Side-chain replacements in a nanobody against a phosphopantetheine-binding protein

The target, a phosphopantetheine-binding protein from Dactylosporangium: MSVDVERDALREELFAMVSRSTGGALESGESFGVATEFPDTGMTSISYLELIDGLETKYGVVVDLESDGLRLTSIDKVVDFLLEQGVAA

The starting nanobody, numbered sequentially along its chain: QVQLQESGGGLVMTGGSLRLSCAVSGRTISILMYAWFRQAPGKEREFVSGMFWISGKTYSADSVKDRFTISRDKTKNTVYLQMNSLKPEDTAVYYCAADENPGRRSLFDPDAYDYWGQGTQVTVSS

Modelled complex:
């Protein structure tokens, strides 16, 4: 499986997770893409924490909000983090 | 749970076109990947084209990538395969397949897909 396909598959899963964590308010489209910064979308702190919990549950990773939270601010930054943690290997 | 129904197959002359449809029903919200596979007599099922549902990103086998196009209509929950410039070697049963967790399995492997349609025959004559 090429790295491009692995990234696209993770992006797909993360779009679904963000949609669930925001109750459908953020969906993939012209206003919300893989590079869109979550703070720029109006994502609430509660929705963000639900997203983080979902990441830990689905992928078995540990997120330290103090050290990792500045890096987990878009779909693609989360993909990068998951790949660094060995997810999709 | 999830049901896939192919249609649009038939007999067509070399150089012709067909459009296959895959109607999707049931608990579809969890499906993140759809693909078309085909199986010719005496051969294994092979990947034709696939698409991530949310992003719309597509992948196609090299043998068809300049002739076949996968697409979707989200309002109809339908996936399509537009087949142009058909050749006798495209003759096969075409299957629609769906997968909930594409991130950990090869999209080219039929075993990655949990849901399958019954198939539709495409016959390309000389």
């Amino acid at each position: 499986m090429s790295v491009d396909v692995e990234r696209d598959a993770l992006r797909e899963e993360l779009f679904a997770m963000v949609s669930r964590s925001t109750g459908g308010a953020l969906e993939s489209g012209e206003s919300f893409g893989v590079a869109t910064e979550f703070p720029d979308t109006g994502m609430t702190s509660i929705s963000y924490l639900e997203l983080i919990d979902g990441l830990e549950t689905k992928y078995g990773v540990v997120v330290d909000l103090e050290s990792d939270g500045l890096r987990l601010t878009s779909i693609d930054k989360v993909v990068d983090f998951l790949l660094e943690q060995g997810v999709a290997a | 749970q999830v049901q896939l129904q192919e249609s649009g197959g038939g007999l067509v002359m070399t150089g012709g076109s067909l459009r296959l449809s895959c109607a999707v029903s049931g608990r579809t919200i969890s499906i993140l990947m759809y693909a078309w596979f085909r199986q010719a007599p005496g051969k294994e099922r092979e990947f034709v084209s696939g698409m991530f549902w949310i992003s719309g990103k597509t992948y196609s086998a090299d043998s068809v990538k300049d002739r076949f196009t996968i697409s979707r209509d989200k309002t109809k929950n339908t996936v399509y395969l537009q087949m142009n410039s058909l050749k006798p070697e495209d003759t096969a049963v075409y299957y629609c397949a769906a997968d909930e967790n594409p991130g950990r399995r090869s999209l080219f492997d039929p075993d990655a897909y949990d849901y399958w349609g019954q198939g539709t025959q495409v016959t390309v004559s000389s």

All structures and outcomes here were computed by a prediction model, and none has been tested experimentally.

1. The first mutant carried F52→Y in the nanobody's CDR2, where the phenylalanine lay against the target's D8, A9 and E12. The replacement was predicted to impair binding, so the starting design remained the current lead. Tyrosine touched the same three residues, and its hydroxyl may have been awkward to accommodate without a partner.

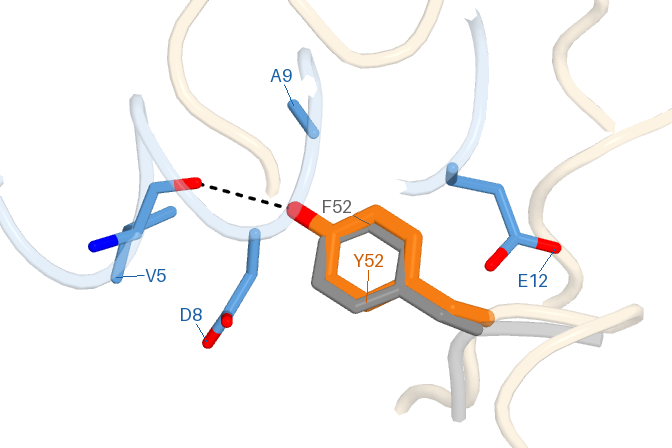
F52→Y beside target V5, D8, A9 and E12, with the old side chain gray, the new one orange and target residues blue. These views use one predicted model apiece and draw its polar contacts as dashes; the text counts only contacts that most of the models share.

2. Next came S55→Y in CDR2, where serine hydrogen-bonded to target E12 through both backbone and side chain. Predicted affinity hardly moved, and serine stayed. The ring reached target D8, R11, E12, F15 and V34 and hydrogen-bonded to R11, but the nanobody's CDR3 lost contacts with A9, E13 and K58. Gains and losses may have cancelled.

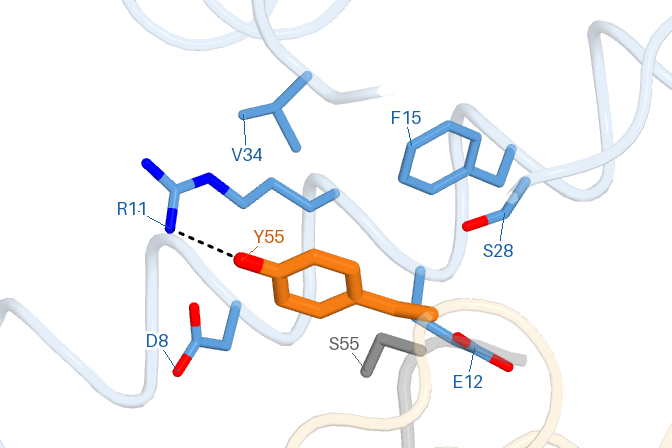
S55→Y with target D8, R11, E12, F15, S28 and V34.

3. I54→Y changed a CDR2 residue that rested on target E12, F15 and A16 and made a backbone hydrogen bond to E12. This mutant was expected to enhance affinity and became the current lead. Tyrosine kept those contacts and extended to S19, probably covering the helix more fully. Nanobody S55 gained contacts with target F15 and S28, and framework K74 paired with target E27, although the same CDR3 contacts disappeared.

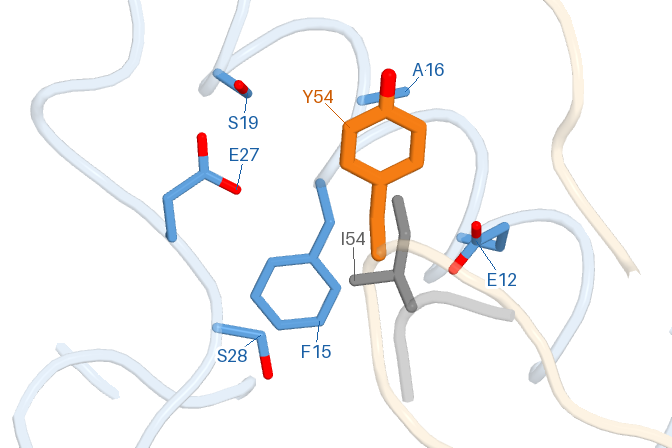
I54→Y with target E12, F15, A16, S19, E27 and S28.

4. F52→L removed the aromatic ring lying over target D8, A9 and E12. By the model, the mutant was far less likely to bind than the current lead. Leucine missed A9, and nanobody Y59 slipped off target V5. A broad, flat side chain seemed necessary to fill this spot.

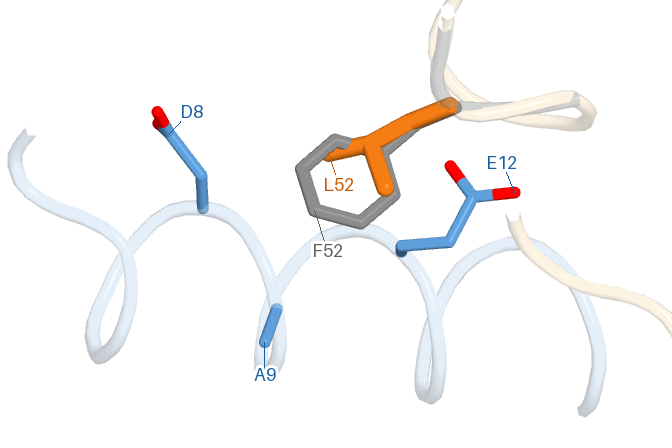
F52→L with target D8, A9 and E12.

5. Y59→E replaced a CDR2 tyrosine that leaned on target V5 and D8 and hydrogen-bonded to D8. It was expected to reduce affinity sharply. The model could not place this nanobody with confidence; losing the ring and bringing a negative charge near D8 were plausible causes.

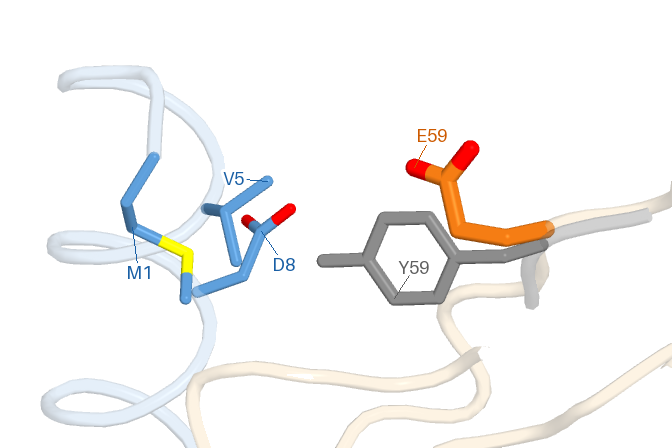
Y59→E with target M1, V5 and D8.

6. With W53→K, the change fell on a CDR2 residue whose only contact was a backbone hydrogen bond to target E12. It was expected neither to help nor to hurt, and was not kept. Lysine preserved that bond, though nanobody S55 lost its link to target S28. The side chain here apparently mattered little.

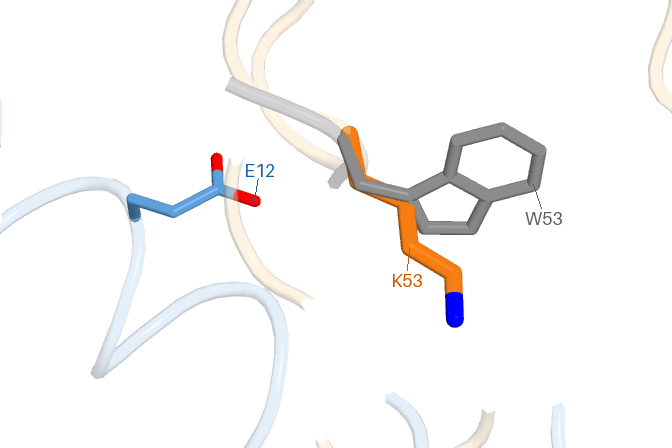
W53→K with target E12.

7. Y54→N put a small polar group in place of the nanobody ring spanning target E12, F15, A16 and S19. Binding was predicted to suffer. Asparagine added a hydrogen bond to E12 but left the other three residues, suggesting that one polar contact could not repay the lost packing.

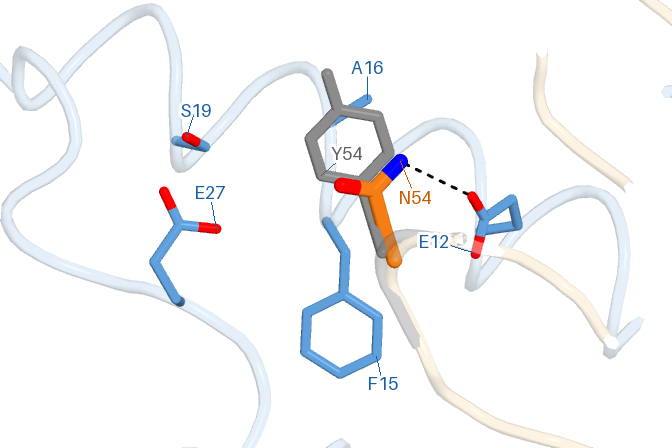
Y54→N with target E12, F15, A16, S19 and E27.

8. In CDR3, F108→Q altered a residue that touched only target M1. The modelled affinity stayed about level, and the current lead stood. Glutamine also touched M1, so this contact at the tip of the target chain did not seem to need an aromatic ring.

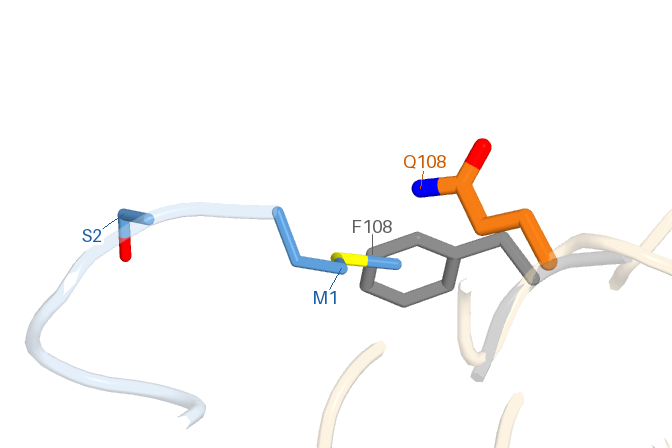
F108→Q with target M1 and S2.

9. Y59→F removed just the hydroxyl from the nanobody tyrosine that met target V5 and D8. The replacement was expected to hurt. Phenylalanine still lay against D8, but both the hydrogen bond and the V5 contact were gone. The hydroxyl probably helped to seat the ring.

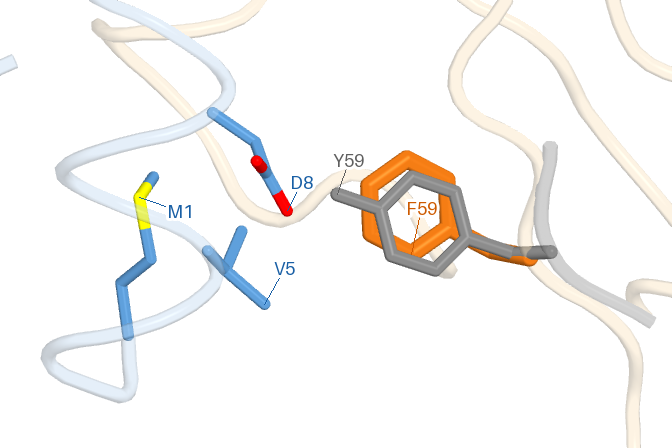
Y59→F with target M1, V5 and D8.

10. Y59→R offered a positive charge where the nanobody's tyrosine had touched target V5 and bonded to D8. The model judged this mutant much less likely to bind. No reliable binding arrangement emerged. Although arginine can pair with aspartate, opposite charge was apparently no substitute for tyrosine's shape.

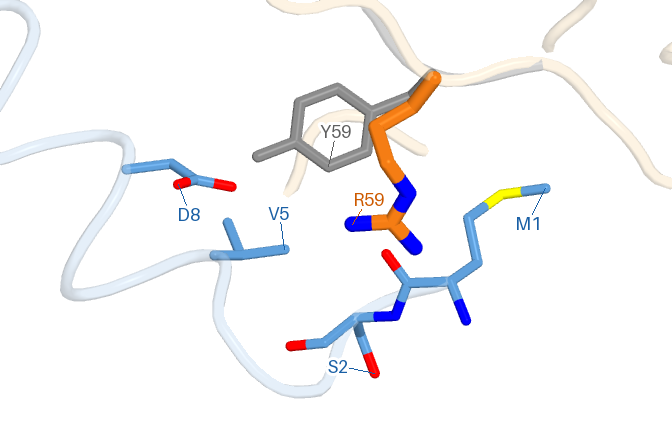
Y59→R laid onto the earlier design's pose, with target M1, S2, V5 and D8.

11. Y54→L put an aliphatic side chain where the nanobody's ring covered target E12, F15, A16 and S19. This was expected to reduce affinity. Leucine fell short of S19, and the links from nanobody S55 and K74 to target S28 and E27 vanished, although nanobody Y59 gained a bond to the backbone of target D4. As with isoleucine, hydrophobicity without reach seemed insufficient.

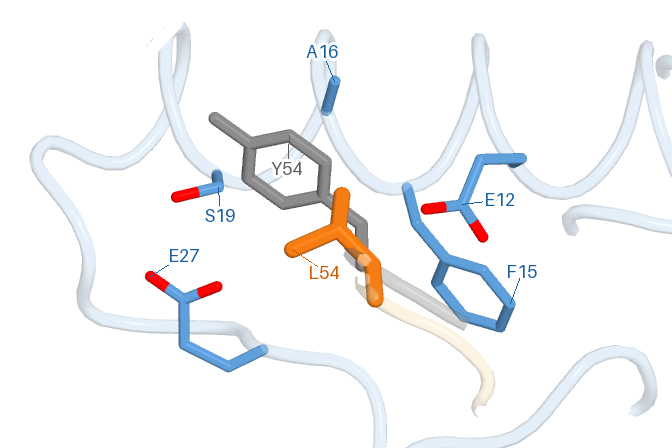
Y54→L with target E12, F15, A16, S19 and E27.

12. In CDR1, L32→P replaced a leucine resting on target E12 and E13. The prediction was for severely impaired binding. Proline touched only E12, and nanobody Y54 lost target S19. New polar contacts elsewhere, including a salt bridge from nanobody K57 to target D8, did not compensate. Proline's constrained backbone may have disturbed the neighboring loops.

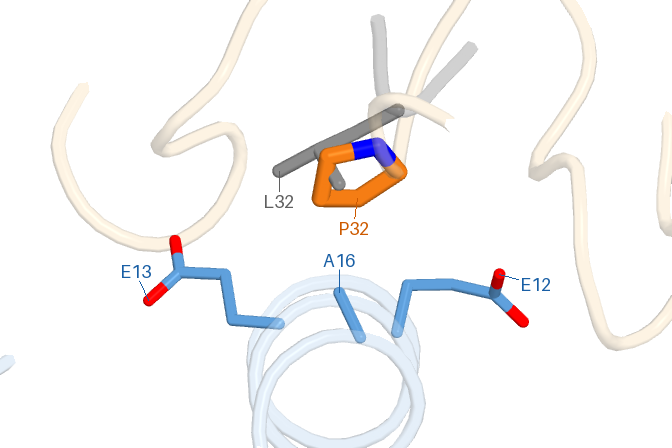
L32→P with target E12, E13 and A16.

13. Y59→L exchanged the nanobody's ring and hydroxyl, which engaged target V5 and D8, for a branched hydrocarbon. It was expected to hurt badly. Leucine held no consistent contact with the target, and nanobody Y54 again lost S19. Both the length and the hydroxyl of tyrosine appeared important.

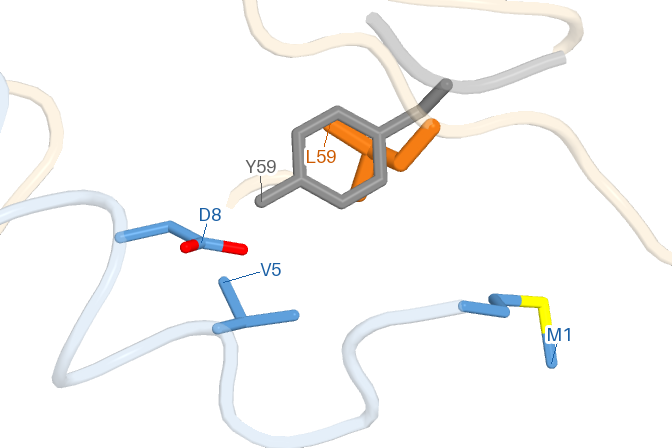
Y59→L with target M1, V5 and D8.

14. P102→T changed a CDR3 proline that only grazed target A9. The mutant was predicted to improve binding and took over as the current lead, now carrying Y54 and T102. Threonine nestled against target A9, E12 and E13 and hydrogen-bonded to E13. Unlike proline, it can donate hydrogen bonds, which likely suited this acidic patch.

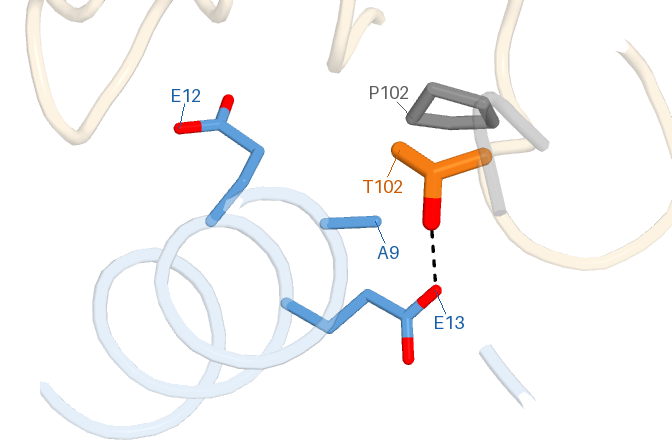
P102→T with target A9, E12 and E13.

15. S55→Y was tried on this background, where the nanobody's serine bonded to target E12 and S28 and touched F15. This time it was expected to enhance affinity, and it joined the current lead. Tyrosine kept the backbone bonds, spread over target D8, R11, E12, F15 and V34, and hydrogen-bonded to R11, while nanobody K57 formed a salt bridge with D8. No CDR3 contacts were sacrificed now, which may explain the difference from mutant 2.

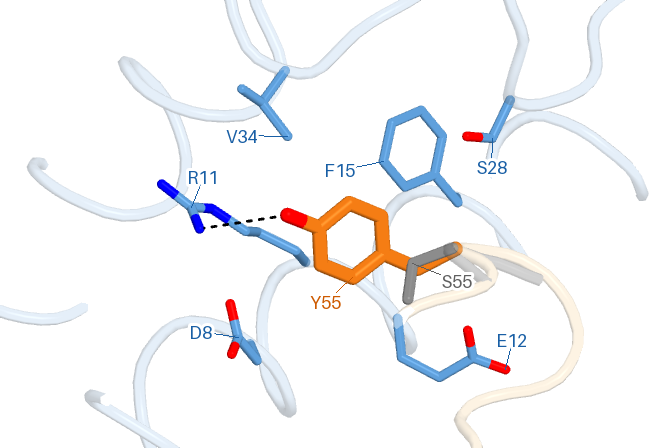
S55→Y with target D8, R11, E12, F15, S28 and V34.

16. Y55→H shrank the nanobody ring that touched target D8, R11, E12, F15 and V34. A large drop in affinity was predicted. Histidine retained the backbone bonds but lost D8, V34 and the hydrogen bond to R11, and nanobody K57 lost its salt bridge. Since the smaller serine had been tolerated, size alone could not explain this; histidine may have brought polar atoms into the site without satisfying them.

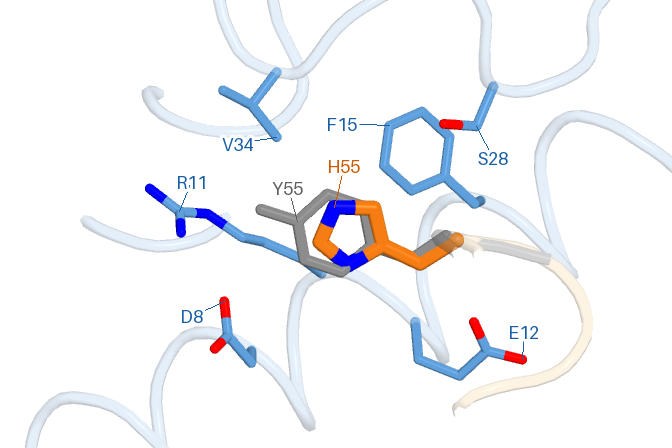
Y55→H with target D8, R11, E12, F15, S28 and V34.

17. S30→D added a negative charge in CDR1, where serine just brushed target R20. By the model, the mutant was about as likely to bind as the current lead, which was retained. Aspartate did form a salt bridge with R20, but such pairs often gain little when exposed to water.

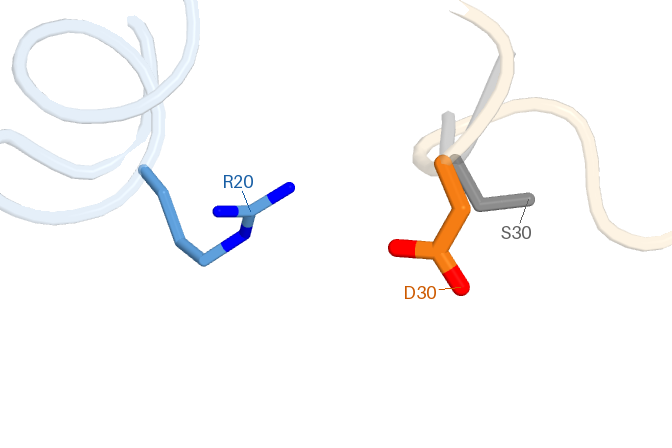
S30→D with target R20.

18. F108→A trimmed a CDR3 side chain that by now had no lasting contact with the target. Predicted binding was essentially unchanged, and phenylalanine stayed. Alanine made no steady contact either, and nanobody K57 stopped packing against target D8. As with glutamine, the result suggested a peripheral position.

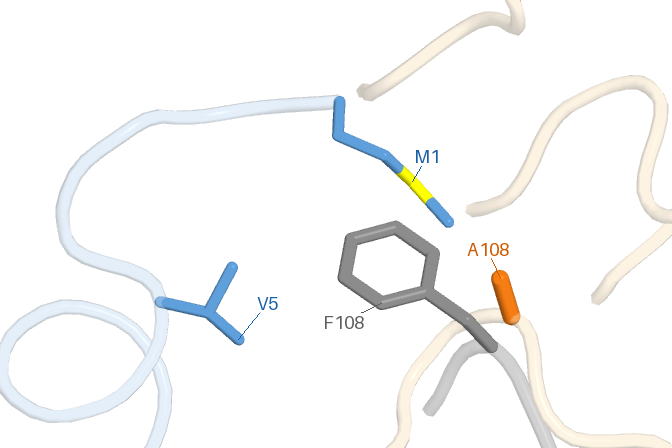
F108→A with target M1 and V5.

The best design overall was mutant 15, combining I54→Y, P102→T and S55→Y. It had a confidently modelled interface and was predicted to bind far better than the starting nanobody.

Its sequence: QVQLQESGGGLVMTGGSLRLSCAVSGRTISILMYAWFRQAPGKEREFVSGMFWYYGKTYSADSVKDRFTISRDKTKNTVYLQMNSLKPEDTAVYYCAADENTGRRSLFDPDAYDYWGQGTQVTVSS

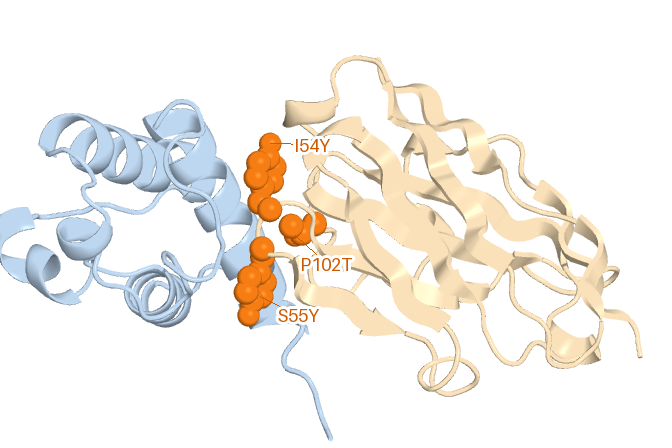
The final complex, with the target pale blue, the nanobody pale orange and the side chains that differ from the start as orange spheres.

The predictions favored a binder that covered the target's helical face from V5 to R20, centered on E12, which took backbone hydrogen bonds from nanobody residues 53 to 55. CDR2 carried most of the interface, with a particular ring preferred at each of four positions: phenylalanine at 52 over target A9, tyrosine at 54 reaching S19, tyrosine at 55 reaching V34 and bonding to R11, and tyrosine at 59 bonding to D8. The benefit at 55 appeared only once Y54 and T102 were present. Around this core, the model preferred leucine to proline at 32 and a small hydrogen-bond donor, threonine, at 102. Nanobody K57, K74 and R104 paired with the target's acidic D8, E27 and E13, though their contributions were not tested.

The predictions argued against shrinking those rings, adding a hydroxyl at 52, or removing the hydroxyl or introducing either charge at 59. The replacements tried at 30, 53 and 108 made little difference. Overall, the model favored close packing combined with well-placed hydrogen bonds over an extra polar contact alone.